# Minibinder replacements against a DUF4186 domain-containing protein

Target, a DUF4186 domain-containing protein: MTKDEWYKQLFERLDNSKFRSSFHLKQKDIDYINEKGLDTIRQHAKEFIAKREAPAYIANDGKQTPMRGHPVFIAQHATATCCRDCIRKWHKMQPGKELSQVQQEYLVDVIMTWIQKEMERN

Starting binder: NEPLGPMGLTKTFVREMMRLLRADLVAEMGKEAIINDPAVHREYVRSMRSEFPGYEEQIREVYQELVN

Predicted starting complex, target first:
């Protein structure tokens, strides 16, 4: 399966989820992203994934990602990259092990793809 | 003016979001299996806990709506 086919199927599956498809960027979020620029937002996403998701063990899995605040947090809930259980179920990544650099880059790419789609829709 | 819970969210908002997740889980797993199969019920509860850490009362309430 090509990368384009994987992303198309992933985002169709996310669109079919009532929970995941309920998350959107509001105008305040869009203004923040435009002010900072997408490169900065990508850097924030890298830091959040590296610090809050990559460790092999996370106490109270799910608590590390708020449902409001930074636009990356919103994107994480929309793309199921918000906790290690979600990452296991939606992105097929083994829990109980530190995420590799390649796995972290994939999660950041998914987050940024969702953000760009939301920015285009508005 | 409802007070905020552990994640800084109102209980009303949390229940609304849980009902959306419940709809997805029912479509995926089946209502009867969530209620009657212990392994499926355990996965339903695990999914709810990972998305809504600290909202055990609301998880139970939203589950009970399905049973009633």
């Amino acid at each position: 399966m090509t990368k384009d086919e994987w992303y198309k199927q992933l985002f169709e599956r996310l669109d079919n989820s009532k929970f995941r498809s309920s998350f959107h960027l509001k105008q305040k979020d869009i203004d923040y992203i435009n002010e900072k620029g997408l490169d900065t937002i990508r850097q924030h996403a890298k830091e959040f994934i590296a610090k809050r998701e990559a460790p092999a063990y996370i106490a109270n899995d799910g608590k590390q990602t708020p449902m409001r605040g930074h636009p990356v947090f919103i994107a994480q809930h929309a793309t199921a990259t918000c906790c290690r259980d979600c990452i296991r179920k939606w992105h097929k990544m083994q829990p109980g092990k530190e995420l590799s650099q390649v796995q972290q880059e994939y999660l950041v790419d998914v987050i940024m793809t969702w953000i760009q789609k939301e920015m285009e829709r508005n | 003016n409802e007070p905020l819970g552990p994640m800084g969210l109102t209980k009303t908002f949390v229940r609304e979001m849980m009902r959306l997740l419940r709809a997805d889980l029912v479509a995926e797993m089946g209502k009867e299996a969530i209620i009657n199969d212990p392994a499926v019920h355990r996965e339903y509860v695990r999914s709810m806990r990972s998305e809504f850490p600290g909202y055990e009362e609301q998880i139970r309430e939203v589950y009970q709506e399905l049973v009633n």

None of these binders has been made or assayed; all structures and binding effects are predictions.

## Round 1: M17R, L21F, E51F, F52V

Problem: With the starting binder as the parent sequence, what do M17R, L21F, E51F and F52V do?

Solution: The variant is predicted to bind much more weakly. In the parent sequence, Met17 and Leu21 on helix 1, Glu51 on helix 3 and loop residue Phe52 all lie against target Phe19. Reshaping them together may spoil the fit around that ring, but the variant cannot be placed reliably, so its contacts are unknown.

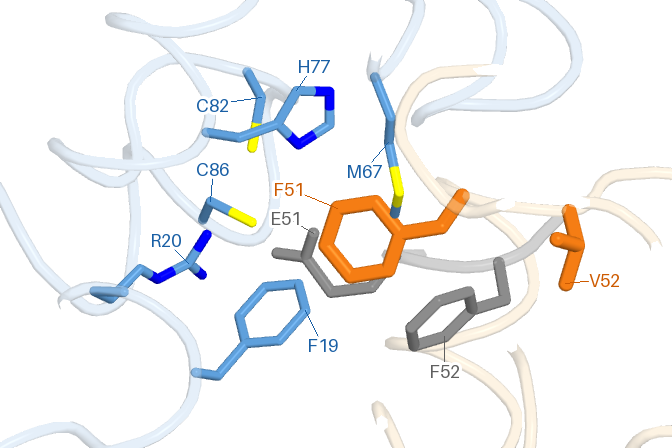
E51F and F52V overlaid on the parent pose, with old side chains gray, new ones orange and target residues, including Phe19, Arg20 and Met67, blue. Here and below, any dashes link polar atoms that lie close in one sampled model; some don't hold up in repeat predictions, and the text doesn't count them.

## Round 2: L21V, E43H, R46M, F52D

Problem: How does the binder fare with L21V, E43H, R46M and F52D?

Solution: The modelled interface deteriorates sharply, leaving no clear binding position. Methionine cannot keep the salt bridge from Arg46 on binder helix 3 to target Asp85, and aspartate seems a poor substitute for Phe52 against the target's nonpolar Phe19 and Met67.

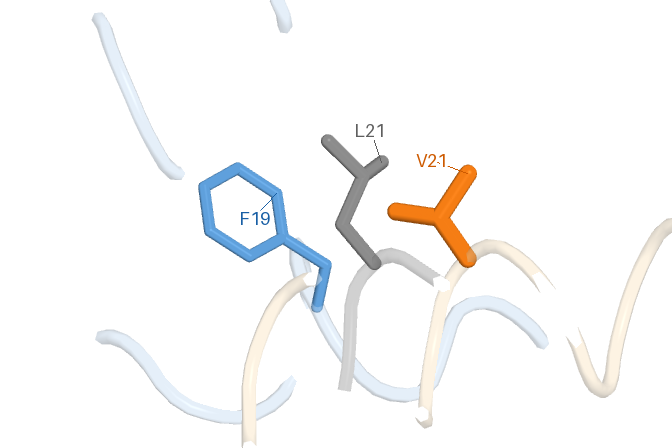
L21V overlaid on the parent pose beside target Phe19.

## Round 3: P3E, L21M, E43K, E51H

Problem: What follows from P3E, L21M, E43K and E51H?

Solution: Much weaker binding is predicted, with no dependable structure of the complex. Binder Pro3 and Glu43 have little or no target contact to lose, whereas Leu21 and Glu51 meet target Phe19, and Glu51 pairs with target Arg20. No single replacement can be blamed.

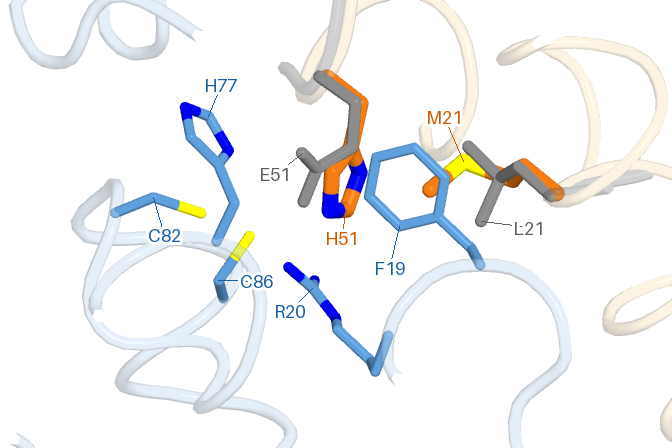
E51H and L21M near target Phe19, Arg20 and Cys86.

## Round 4: M7R, A23Y, S47E

Problem: Do M7R, A23Y and S47E alter predicted binding?

Solution: It is essentially unchanged, so the parent sequence stays. Binder loop position 7 trades glancing contacts with target Thr65 and Met67 for packing against Lys63, and binder Tyr23 meets target Lys18 more fully than alanine does.

On helix 3, S47E turns a hydrogen bond to target Lys89 into a salt bridge, and binder Glu28 pairs with that lysine too. However, Glu47 also approaches target Asp85, and repulsion may offset the gains.

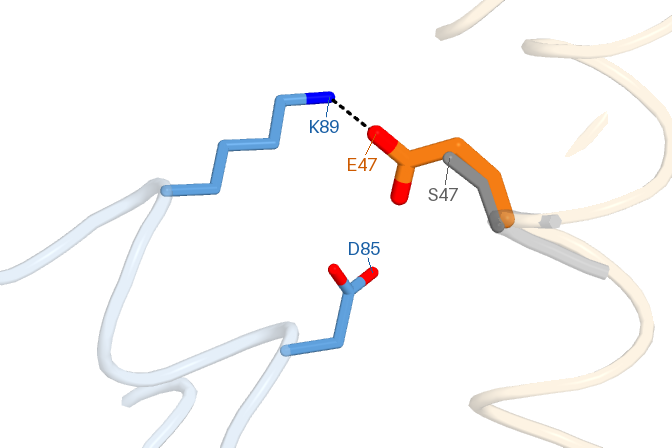
S47E with target Asp85 and Lys89.

## Round 5: L9F, E43Q, E51K, F52D

Problem: What is the effect of L9F, E43Q, E51K and F52D?

Solution: This binder is predicted to bind far more weakly, and its placement is uncertain. E51K puts a positive charge where glutamate pairs with target Arg20, inviting repulsion. L9F and F52D also change two loop residues that rest on target Met67.

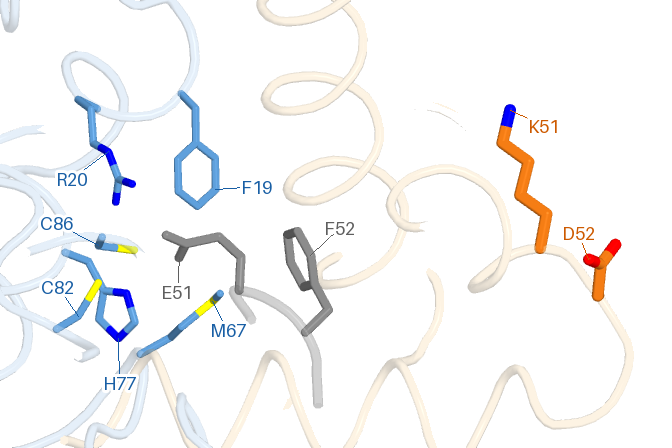
E51K and F52D superimposed on the parent pose near target Phe19, Arg20 and Met67.

## Round 6: L20Y, D24N, R46H, P53H

Problem: How does the interface respond to L20Y, D24N, R46H and P53H?

Solution: It deteriorates severely in the model, and no convincing complex forms. Asp24 on binder helix 1 hydrogen-bonds to target Ser17 and the backbone of Lys18 and Phe19. A carboxylate suits backbone NH groups at the start of a helix, so neutral asparagine may serve poorly, though the other replacements could also matter.

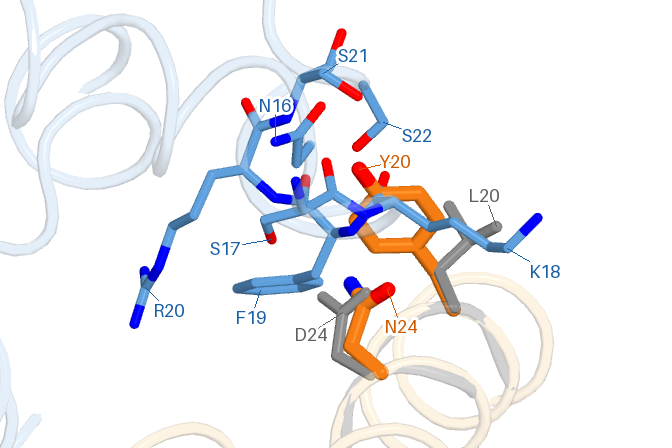
L20Y and D24N overlaid on the parent pose by target Ser17, Lys18 and Phe19.

## Round 7: F13Y, L20I, R46Y, S50L

Problem: What happens with F13Y, L20I, R46Y and S50L?

Solution: Predicted binding is much weaker, and the new contacts cannot be assigned. Leu20 on binder helix 1 lies against target Lys18 and Phe19, where isoleucine, branching nearer the backbone, may fit differently. R46Y also removes the charge that pairs with target Asp85.

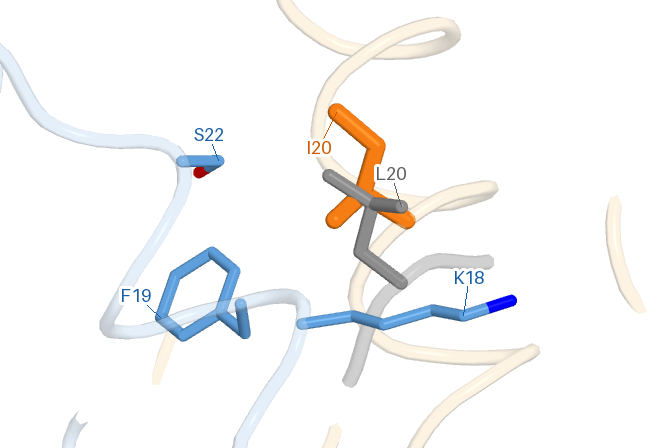
L20I with target Lys18, Phe19 and Ser22.

## Round 8: L20F, R46I, E51D

Problem: Where do L20F, R46I and E51D leave the design?

Solution: The modelled interface deteriorates greatly, without a trustworthy arrangement of the chains. Phenylalanine may crowd the place of binder Leu20 beside target Lys18 and Phe19. Aspartate keeps the charge of binder Glu51 but may be too short to reach target Arg20.

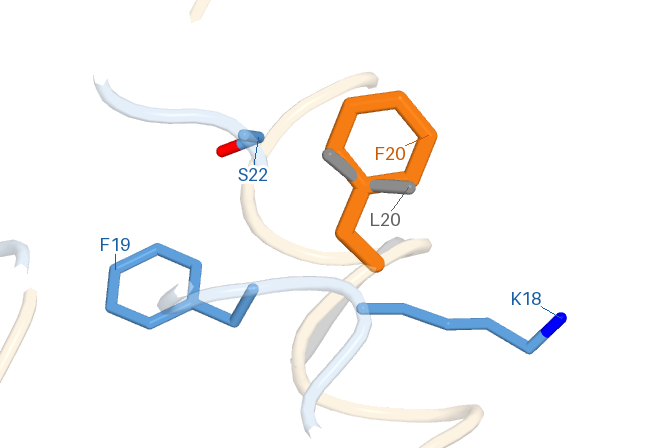
L20F set on the parent pose near target Lys18, Phe19 and Ser22.

## Round 9: F13D, L20Q, L25E

Problem: What comes of F13D, L20Q and L25E, all on helix 1?

Solution: The variant is predicted to bind more weakly. Binder Gln20 retains leucine's contacts with target Lys18 and Phe19 and adds a hydrogen bond to Ser22. L25E turns a faint contact with target Lys89 into a salt bridge, while F13D loses only a light touch on target Arg68. These contacts do not explain the decline, though stripping water from the new polar groups may be costly.

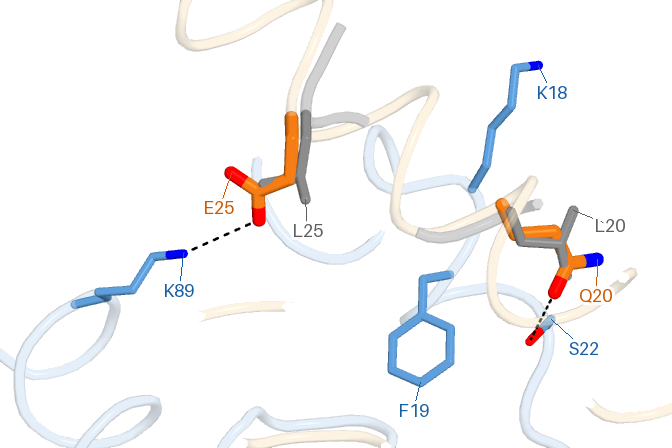
L20Q and L25E with target Lys18, Phe19, Ser22 and Lys89.

## Round 10: M7Y, F13V, E51F

Problem: How do M7Y, F13V and E51F affect the binder?

Solution: It is expected to bind far more weakly and has no well-defined position on the target. Binder Met7 and Phe13 only graze the surface, so losing the polar link from Glu51 to target Arg20 is a plausible contributor.

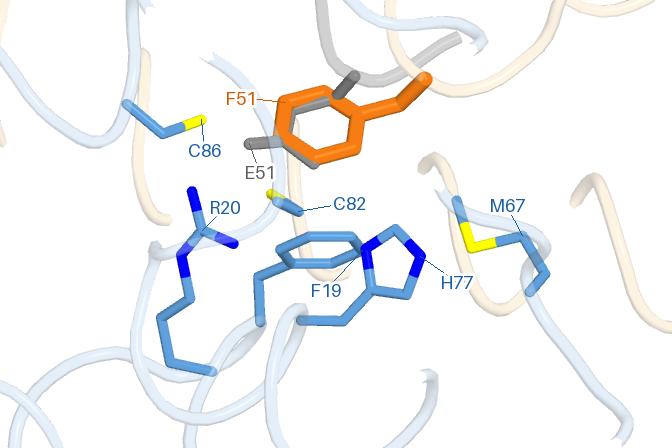
E51F among target Phe19, Arg20, Met67 and Cys86.

## Round 11: L21W, D24T, E43Q, E51Y

Problem: What do L21W, D24T, E43Q and E51Y do together?

Solution: The modelled interface deteriorates markedly, and its geometry is unresolved. Two large rings replace binder side chains that touch target Phe19, possibly crowding it. Threonine is also unlikely to reproduce the hydrogen bonds of binder Asp24.

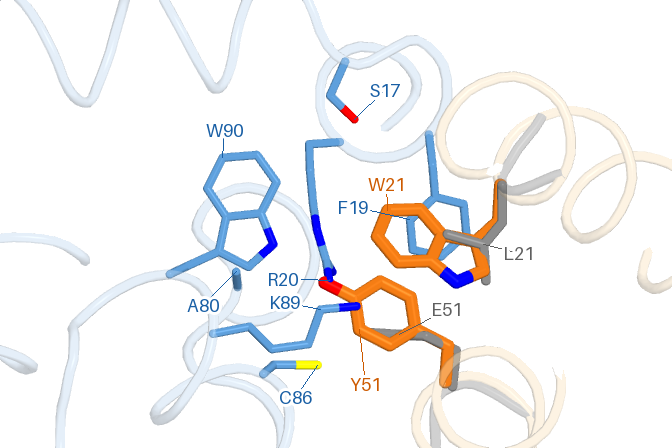
E51Y and L21W overlaid on the parent pose near target Phe19, Arg20 and Trp90.

## Round 12: L20K, L21F, R49K

Problem: What is predicted for L20K, L21F and R49K?

Solution: The variant is predicted to bind much more weakly, with no reliable docking. Binder Arg49 merely brushes target Asp61, so suspicion falls on the charge and bulk introduced where the two leucines meet target Phe19.

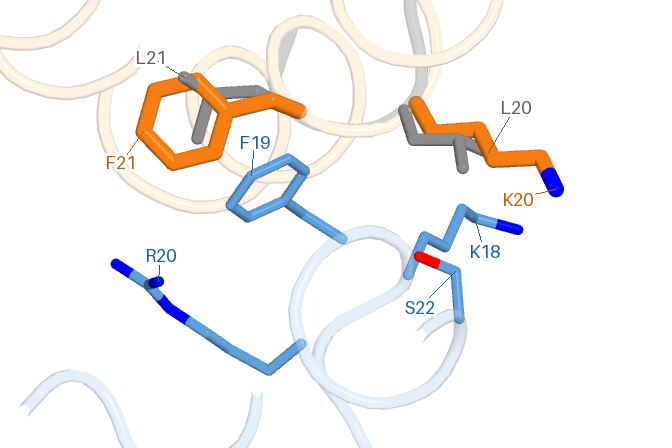
L20K and L21F superimposed on the parent pose beside target Lys18 and Phe19.

## Round 13: F13M, L21I, S47E

Problem: How does a variant with F13M, L21I and S47E compare?

Solution: Its modelled interface deteriorates badly, leaving the contacts uncertain. S47E is tolerated alongside other replacements in round 4, which points tentatively to F13M near target Arg68 or L21I against target Phe19. The old contacts do not explain why such mild changes cost so much.

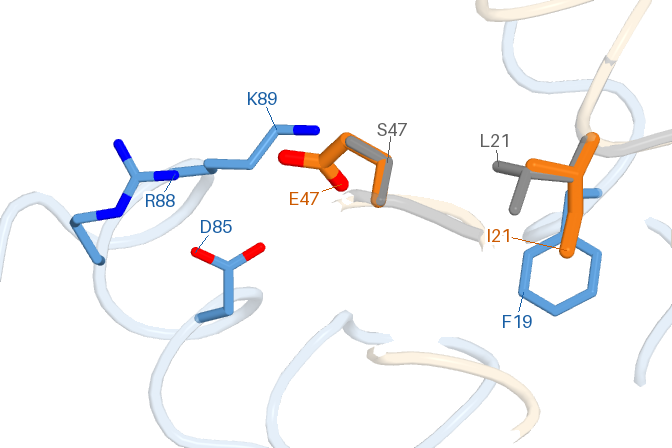
L21I and S47E set on the parent pose with target Phe19, Asp85 and Lys89.

## Round 14: M17Y, L20F, D24Y

Problem: What results from M17Y, L20F and D24Y on helix 1?

Solution: Far weaker binding is predicted, and no credible pose emerges. Three aromatic rings may overfill the space around target Phe19, and D24Y removes the carboxylate that holds target Ser17 and the adjoining backbone.

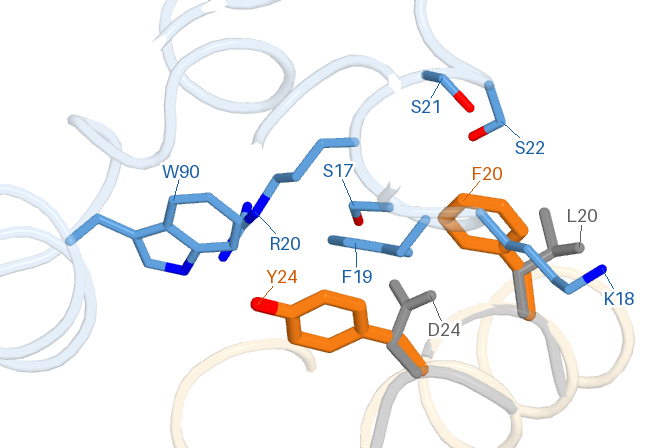
D24Y and L20F overlaid on the parent pose by target Ser17, Lys18 and Phe19.

## Round 15: M7G, L9F, L20V, A23E

Problem: How do M7G, L9F, L20V and A23E play out?

Solution: The modelled interface deteriorates steeply, and the binder's location is unclear. Valine may fall short of target Lys18 and Phe19, which binder Leu20 reaches, while glycine may loosen the binder loop beside target Met67.

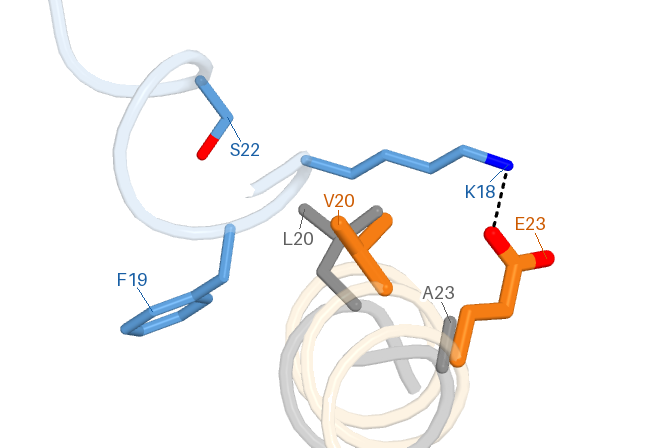
L20V and A23E near target Lys18, Phe19 and Ser22.

## Round 16: F13E, M17K, E51H

Problem: What happens with F13E, M17K and E51H?

Solution: The variant is predicted to bind much more tightly and becomes the parent sequence. Binder Glu13 forms a salt bridge with target Arg68, which phenylalanine only skims. Binder Lys17 keeps methionine's packing against target Phe19 and Phe23 and adds hydrogen bonds to the side chain and backbone of Ser22. A long carbon chain with a polar tip seems to suit this mixed surface.

Binder His51 stays against target Phe19, exchanges the salt bridge with Arg20 for a hydrogen bond and gains contact with Cys86. In the binder loop, Met7 gains packing and a backbone hydrogen bond with target Met67, while Leu9 leaves target Arg68. E51H also appears in the unfavorable round 3, so the credit belongs to the combination.

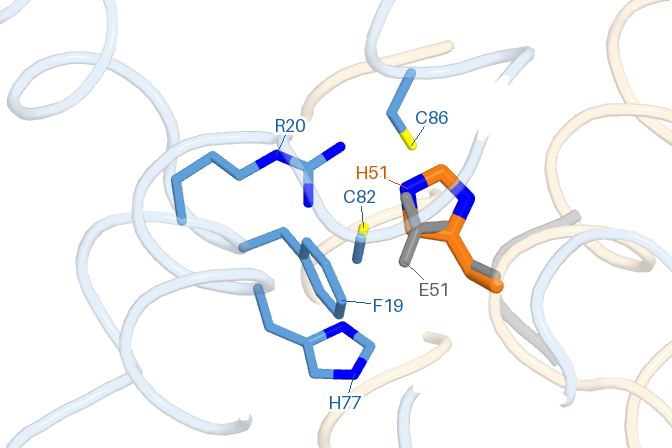
E51H with target Phe19, Arg20 and Cys86.

## Round 17: E13D, L21D, E43L, R46Q

Problem: What do E13D, L21D, E43L and R46Q do to the new parent sequence?

Solution: Predicted binding stays about level, and the replacements are not kept. The shorter binder Asp13 loses the bridge to target Arg68, and positions 43 and 46 give up marginal contacts. Elsewhere, binder Met7, Gly8 and His51 lose contacts with target Pro66, Arg68 and Cys86, respectively. A new hydrogen bond from binder Ser50 to target Asp85 may partly compensate.

Binder Asp21 still lies against target Phe19, so leucine appears dispensable there in this background.

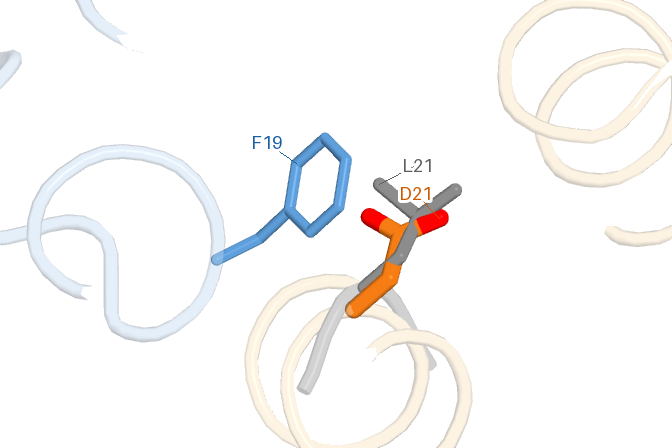
L21D beside target Phe19.

## Round 18: K17T, D24K, H51Y

Problem: How does the binder fare with K17T, D24K and H51Y?

Solution: It is predicted to bind far more weakly, with no dependable placement. Threonine probably lacks lysine's reach to target Ser22, and tyrosine may be too large for histidine's site by target Arg20. D24K puts a positive charge where aspartate accepts hydrogen bonds from the target backbone.

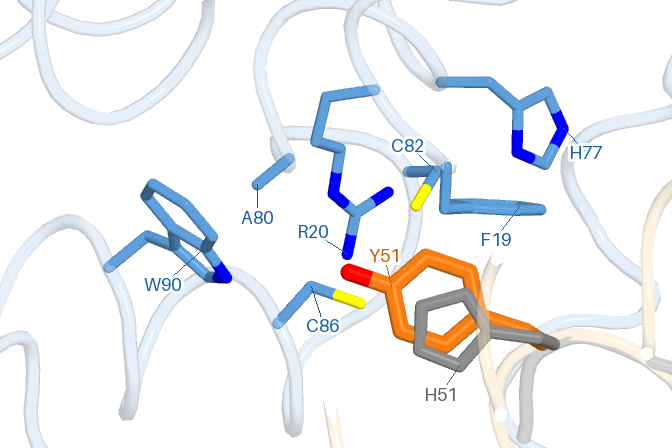
H51Y overlaid on the parent pose among target Phe19, Arg20, Cys86 and Trp90.

## Round 19: L9M, V14A, M29Y, E43A

Problem: What is the effect of L9M, V14A, M29Y and E43A?

Solution: The modelled interface improves, and all four replacements are kept. Binder Met9 rests on target Met67 as leucine does. On helix 1, position 14 still makes no lasting contact and Tyr29 now brushes target Lys89, while E43A removes a slight touch on target Arg88.

Binder Leu4 gains packing against target Arg68, whereas binder Met7 and Pro53 lose theirs against target Met67 and Gly62. These small shifts do not clearly account for the improvement.

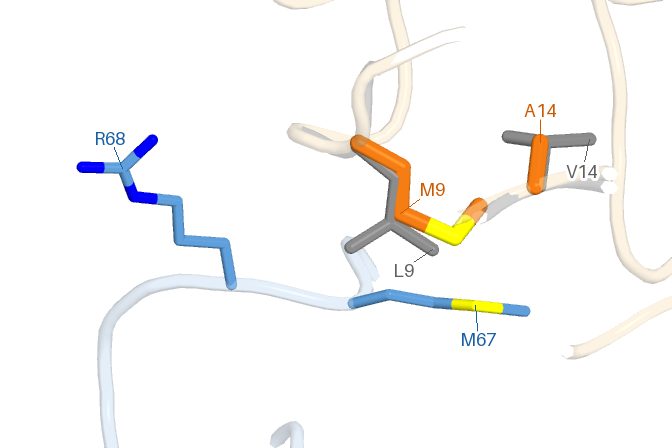
L9M and V14A with target Met67 and Arg68.

## What this target wants from a binder

The best design comes from round 19 and carries L9M, F13E, V14A, M17K, M29Y, E43A and E51H. It is predicted to bind much more tightly than the starting binder, through a confidently modelled interface.

Final binder: NEPLGPMGMTKTEAREKMRLLRADLVAEYGKEAIINDPAVHRAYVRSMRSHFPGYEEQIREVYQELVN

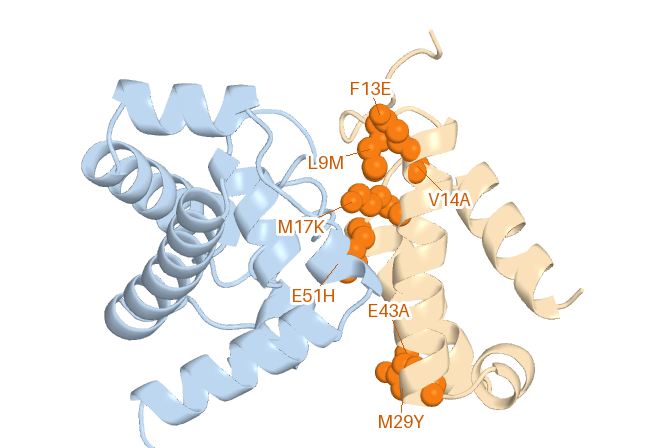
The final complex, with the target pale blue, the binder pale orange and side chains that differ from the start as orange spheres.

The predictions favor a close fit around target Phe19, supplied by binder Lys17, Leu20, Leu21, His51 and Phe52. They also favor polar groups at its edges: lysine at 17 to reach target Ser22, histidine at 51 for target Arg20, and aspartate at 24 for target Ser17 and the adjoining backbone. The support for Lys17 and His51 comes jointly with Glu13, whose salt bridge is not among the final model's main contacts.

Farther out, binder Met9, Phe52 and the backbone of Met7 hold target Met67. Binder Leu4 lies against target Arg68, and binder Glu28 pairs with target Lys89, although adding salt bridges to that lysine brings no overall predicted gain in rounds 4 and 9.

The predictions argue against replacing binder Leu20, Asp24 or Phe52, and against phenylalanine or tyrosine at 51 or large rings at 21. Positions 43 and 46 appear more forgiving once Glu13, Lys17 and His51 are present. Because every round changes several residues, these preferences are inferences from combinations.